Mutations in a minibinder against a Listeria booriae protein

The target is an HTH crp-type domain-containing protein from Listeria booriae.

Target sequence: MSENHFFPDFTQQTDLMELLRGAVGFSDFSHEQRIKKGETFTRENISNFLFRIESGTVQFGYIKDRQFIFQFFLQPGDFLTLPEYSEDLPAEGCYIALNDVSGWVVDMAFVQEVLNERDPKNYIMMEHFLRTRRKFFRASIRANLEAKQRVYFCILILIEIGFRQSKNSVELPEFVTHDVLATMANVSKSLVLSVVKFLRESEMLASNKKPWVILDLNRYMLLMAEERIPTKSAV

Starting binder: MEDEFDDYFIEQYQFADSLEGEAREEFMEATSDAFDFGDDLFDERGDEMDQEFIDEMLEMYKEYEEKREALLEKYGLFELETAN

Modelled complex:
Amino acid sequence: MSENHFFPDFTQQTDLMELLRGAVGFSDFSHEQRIKKGETFTRENISNFLFRIESGTVQFGYIKDRQFIFQFFLQPGDFLTLPEYSEDLPAEGCYIALNDVSGWVVDMAFVQEVLNERDPKNYIMMEHFLRTRRKFFRASIRANLEAKQRVYFCILILIEIGFRQSKNSVELPEFVTHDVLATMANVSKSLVLSVVKFLRESEMLASNKKPWVILDLNRYMLLMAEERIPTKSAV
Amino acid sequence: MEDEFDDYFIEQYQFADSLEGEAREEFMEATSDAFDFGDDLFDERGDEMDQEFIDEMLEMYKEYEEKREALLEKYGLFELETAN
């Protein structure tokens, strides 16, 4: 019995893949799949399958006037699609692999059958939708920032999914480039170059090295406060 | 040298952004090809900056400026960009 009669406890992780792997027939309705860097999908390509990312990173967004409009990242442990809501986006969803991605493909009817049996109160689906809602809210916040602030906010997003090297330094994901930043922030590349130059000159970002490293996270967070950028993580 | 590289390409991207249509697309492509090459070279060899690094950087600038001059002529955009 749930301890939360009105709201499930969303601070606990629920692993749909553990439920699927434990269900009879999993091996018959699933397979591993690899996706090459740069490969692009739409809902038409993936609507009949659940795809659980096991490694790699995918950009999610939509197409406007032949331009990709970034919304958020999908990371290991995330799903590209889930049952019952794959058709409910107000614009055509678009997925772009930022590096080589691997994951599990599971037949959607099998997923739905397992969920109906093992999660009859829809806690797993509810948790997913709440996580996605938070990601869209952050995308909305970003969209209402000024251009330079959008670049700073996008770097903050990259810090959150990066690898802590020390209490005060963070290695950004290997896929980070000036182009990725310009796409995330929806700004000119010249503005990205200017911001990166400033961060390197002020020694908040390491010079001449990949992967990109935030050398002074405390100072970066002070810059965010000075720029009045919300810093609360949605992850 | 890296500061000069950055400042040069910031200006180049600002120029490309000021254009429209097919011209903008071609200038952006040429600028990005050159910037990406130089940026990667700094990442790989920036701590050394030996003669090979210098030669490759100079070759990149030469090739880019030849391409840029051709695009300026193609689109009738002859102006003194260095005067700014």

All structures and changes in binding described here are computed, not measured.

Step 1. Should D3R/F35I be considered a downgrade from the template, meaning the best design so far (here, the starting binder)?

Prediction: Yes, a downgrade. In the template, D3 on helix 1 lies near the target's like-charged E201, and F35 on helix 2 rests against target H178, K189 and L193. The variant cannot be placed reliably. Isoleucine may cover that patch less well than a ring, but the two mutations' effects cannot be separated.

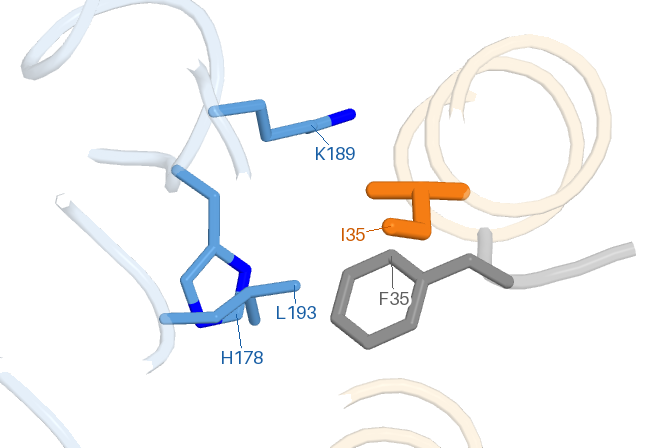
Close-up of F35I, with the old side chain gray, the new one orange, and target H178, K189 and L193 blue. The close-ups each come from a single predicted structure, whose polar contacts are dashed; the text goes by what most predictions agree on, which may be fewer bonds.

Step 2. Is there any binding benefit from E2D/D17L?

Prediction: None; the pair is an expected liability. Binder E2 hydrogen-bonds to target N208, while D17, further along helix 1, grazes target S188 and S190. The shorter aspartate might not reach N208, but without a trustworthy model of the complex, neither mutation can be blamed.

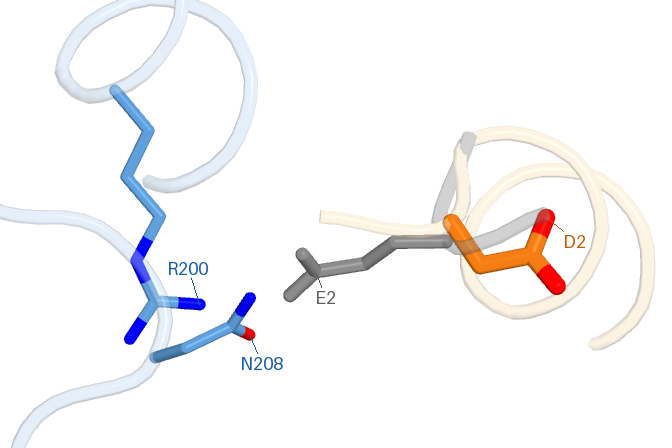
Close-up of E2D with target R200 and N208.

Step 3. Does F35M cost us anything in binding?

Prediction: Yes, modelled binding drops. The methionine's contacts are unknown, since no dependable pose emerges. Because this mutation comes alone, it suggests that target H178, K189 and L193 suit a flat, rigid ring better than a flexible chain, even a hydrophobic one.

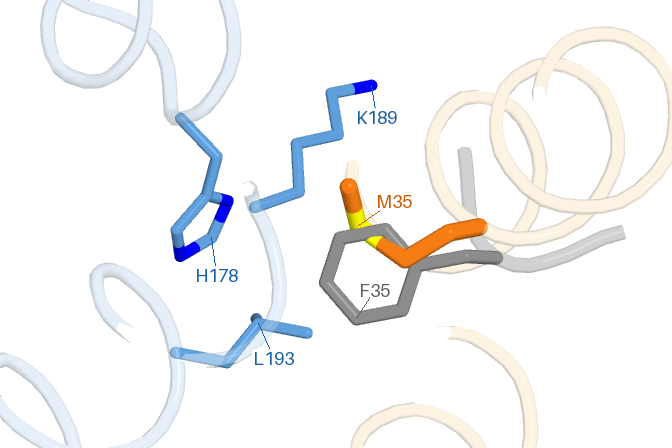
Close-up of F35M with target H178, K189 and L193.

Step 4. What does F9M do to binding?

Prediction: It impairs computed binding. F9, on the binder's helix 1, only brushes target L193, and the variant's placement is uncertain, so the contacts explain little. The ring may help support the binder's own fold.

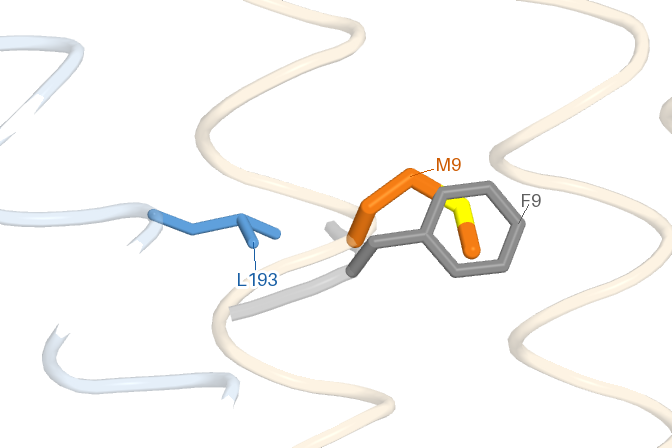
Close-up of F9M with target L193.

Step 5. Is it correct to say that D43N outperforms the template?

Prediction: Correct, and by a wide margin. On helix 2, D43 lies against target K210 and hydrogen-bonds to its backbone. N43 stays against K210 but bonds to the backbone of target K209. A neutral amide can both donate and accept hydrogen bonds, and it sheds water more easily than a carboxylate, which may suit this loop despite its lysines. D43N joins the template.

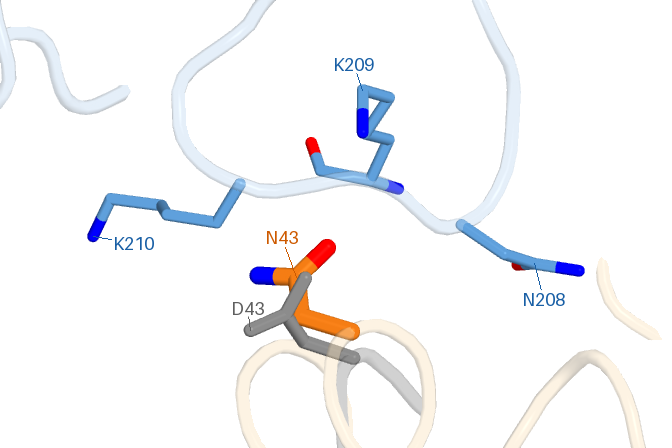
Close-up of D43N with target N208, K209 and K210.

Step 6. Should G46L count as a downgrade from the new template?

Prediction: Yes, it ranks lower. G46 on helix 2 just reaches target N208, whereas the leucine finds no lasting partner on the target. It probably adds hydrophobic surface without burying it.

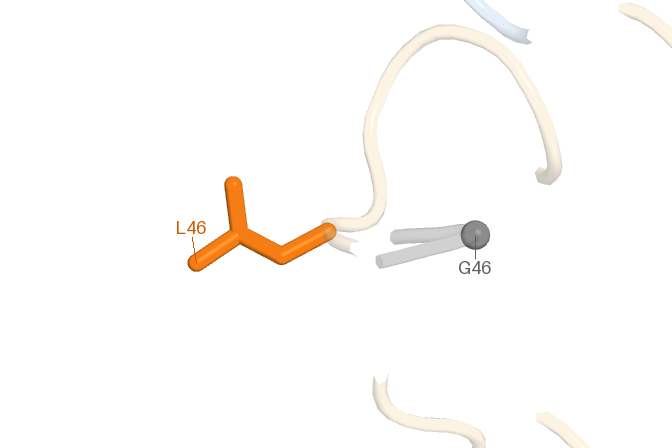
Close-up of G46L, with the old binder laid onto the new pose and no target residue near enough to draw.

Step 7. Does F9S/F35Y bring any binding benefit?

Prediction: None; it is a large predicted liability, with no reliable pose. Serine removes the ring beside target L193, and tyrosine adds a hydroxyl to the ring that rests on target H178 and L193. Either change, or both, could be responsible.

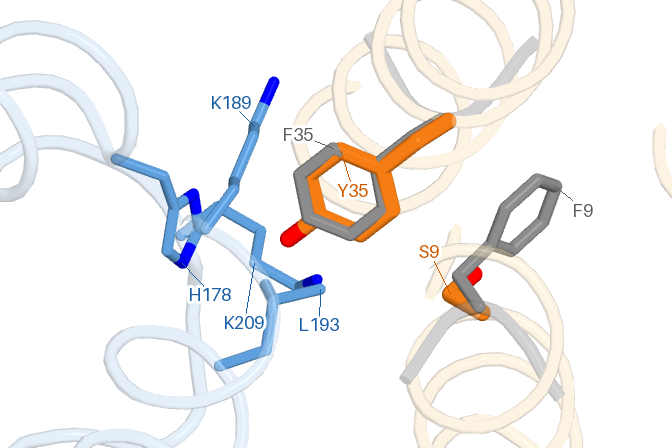
Close-up of F9S/F35Y with target H178, K189, L193 and K209.

Step 8. Is there a binding cost to D39S?

Prediction: Yes, binding is expected to weaken. D39 on helix 2 skims target H178 and R200, while serine keeps no stable contact. Elsewhere, binder D6 and D47 gain salt bridges to target R200 and K209, respectively, and N43 moves its backbone hydrogen bond from target K209 to K210. That rearrangement, or the loss of negative charge near R200, may outweigh the new bridges.

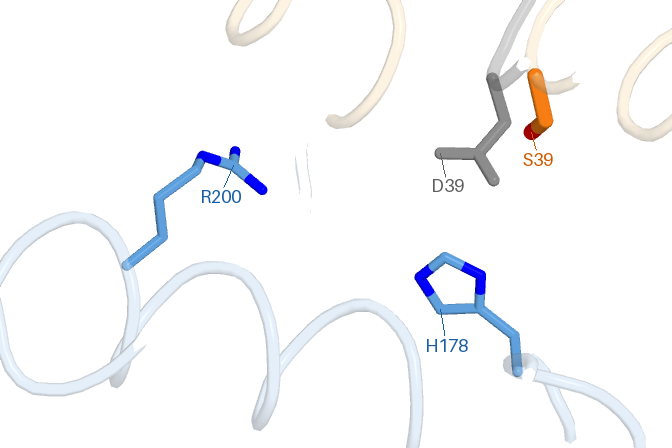
Close-up of D39S with target H178 and R200.

Step 9. How does N43R affect binding?

Prediction: It leaves modelled binding about unchanged, and the template keeps N43. Arginine gives up the bond to the target's K209 backbone, bonds to N208 instead, and stretches along N208, K209 and K210. It also brings a positive charge near target R200, which may offset the broader packing.

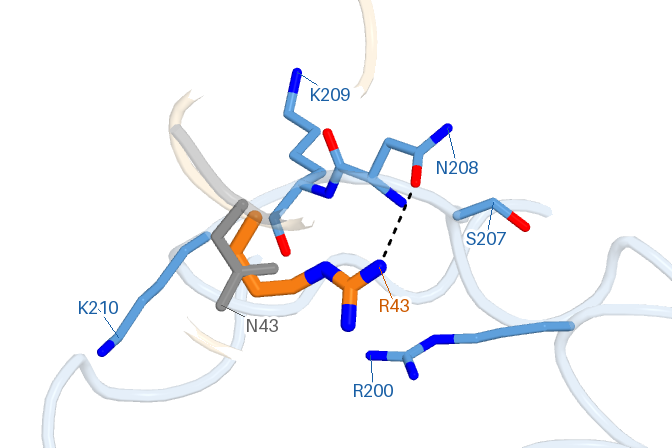
Close-up of N43R with target R200, S207, N208, K209 and K210.

Step 10. Is it correct that F35R outperforms the template?

Prediction: Incorrect; it falls far short. Where phenylalanine sits against target H178 and L193, arginine makes only glancing contact. Binder Y13 and N43 also lose their hydrogen bonds to target K189 and K209, respectively. Together with F35M, this suggests that the site favors a nonpolar ring.

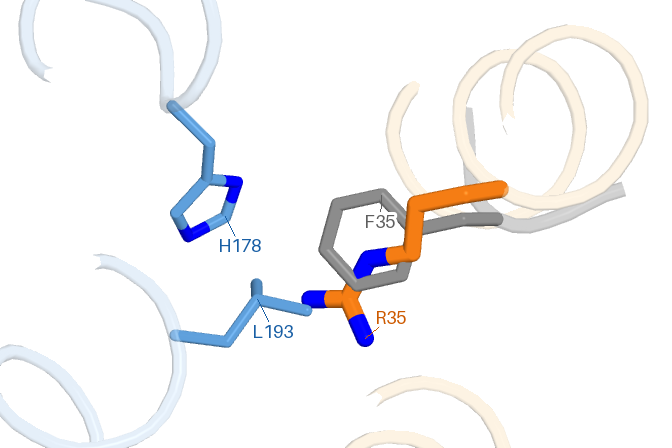
Close-up of F35R with target H178 and L193.

Step 11. Should we regard Y13E/D39Y as a downgrade from the template?

Prediction: Yes, a large one. Y13 on helix 1 hydrogen-bonds to target K189 and covers K189, S190 and L193; glutamate loses both the bond and the contact with L193. The new Y39 gains packing against target H178, N208 and K210 and a hydrogen bond to W212, though binder N43 loses its backbone bond. Removing the Y13 ring plausibly outweighs the gains, but neither mutation is tested alone.

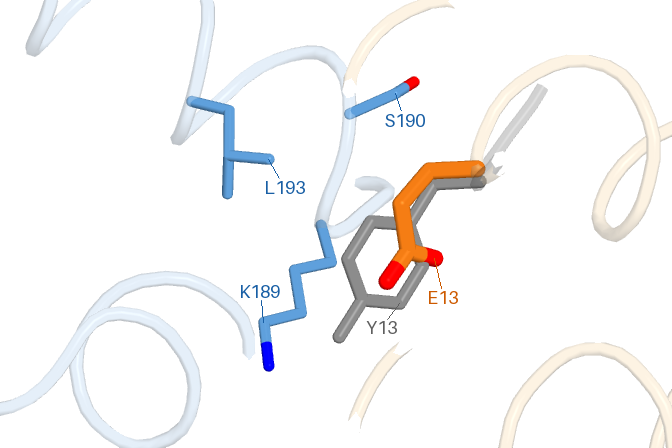
Close-up of Y13E with target K189, S190 and L193.

Step 12. Any binding benefit from I10V/D17F?

Prediction: None; the computed loss is large. On helix 1, I10 nestles against target L193 and S194, while D17 scarcely meets target S188. Valine may leave a gap, or phenylalanine may fit poorly at a polar edge. With no credible pose, both remain guesses.

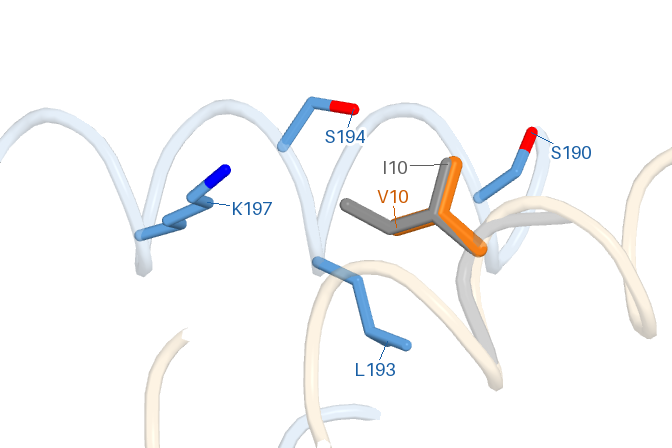
Close-up of I10V, with the variant laid onto the earlier design's pose beside target S190, L193, S194 and K197.

Step 13. Does I10E/D39S cost any binding?

Prediction: Yes, predicted binding falls sharply. Binder E10 still touches target L193 and forms a salt bridge with K197, but loses S194, while S39 again has no steady partner. The binder shifts, gaining salt bridges to target R200 and K189 but losing the N43 backbone bond. A charge probably suits this packing position poorly, although D39S is unfavorable alone and may share the blame.

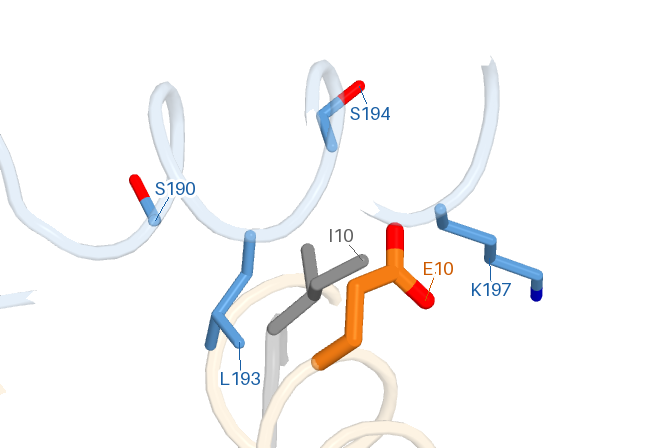
Close-up of I10E with target S190, L193, S194 and K197.

Step 14. What does D47Q do to binding?

Prediction: Expected binding stays about the same, so the template retains D47. This helix 2 residue has only marginal contact with target N208, and glutamine has none that persists. There seems to be little here to lose.

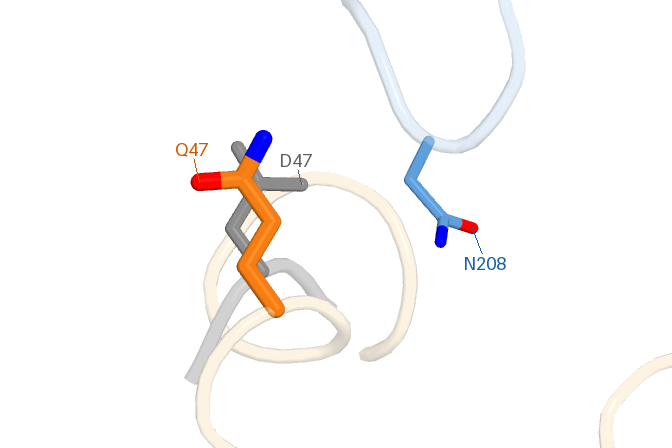
Close-up of D47Q with target N208.

Step 15. Is it correct to say that E2R/D3T outperforms the template?

Prediction: Correct; it ranks far higher. In the template, E2 and D3 form salt bridges with target R200 and K197, respectively, but D3 also lies near the negative E201. Both bridges go: T3 hydrogen-bonds to E201, and R2 bonds to target N208 despite the nearby positive R200. Binder N43 also gains packing against target N208 and K209. Turning repulsion at E201 into a hydrogen bond is a plausible reason, but the credit belongs to the pair, and both mutations join the template.

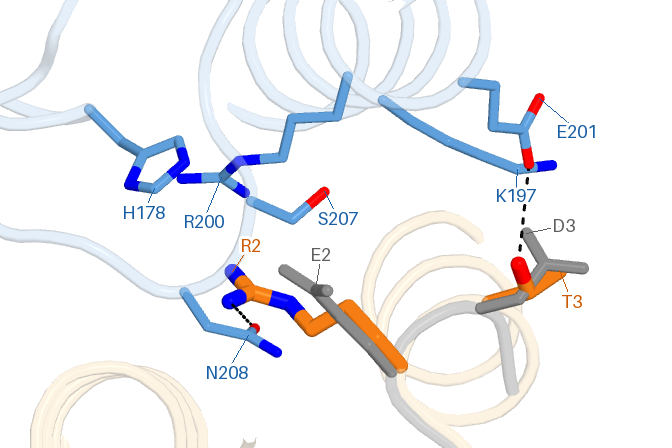
Close-up of E2R/D3T with target H178, K197, R200, E201, S207 and N208.

The best design of the series is E2R/D3T/D43N, which has a confidently modelled interface and is predicted to bind far better than the starting binder.

Its sequence: MRTEFDDYFIEQYQFADSLEGEAREEFMEATSDAFDFGDDLFNERGDEMDQEFIDEMLEMYKEYEEKREALLEKYGLFELETAN

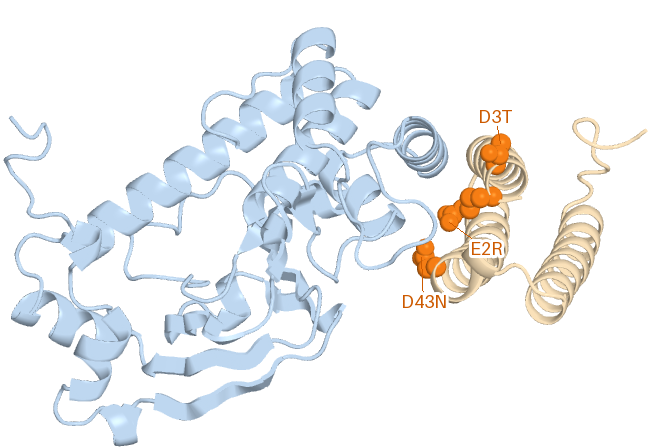
The whole final complex, with the target pale blue, the binder pale orange and the E2R/D3T/D43N side chains as orange spheres.

The predictions favor a binder that surrounds target L193 with nonpolar and aromatic side chains: isoleucine at 10, tyrosine at 13, which also hydrogen-bonds to target K189, and phenylalanine at 35. The evidence is firmest for F35, since positions 10 and 13 change only alongside other mutations. Binder F9, D39 and G46 are worth keeping despite their slight contacts.

Around that core, the predictions favor well-placed hydrogen bonds. Binder position 43 does well with a polar, non-acidic side chain, asparagine or arginine, against the target's N208 to K210 loop. R2 and T3 together engage target N208 and E201, while binder D7, never varied, keeps a salt bridge to K197. Avoid shrinking or charging the core side chains, adding hydrophobic bulk that has no partner, and assuming that extra salt bridges will repay lost packing.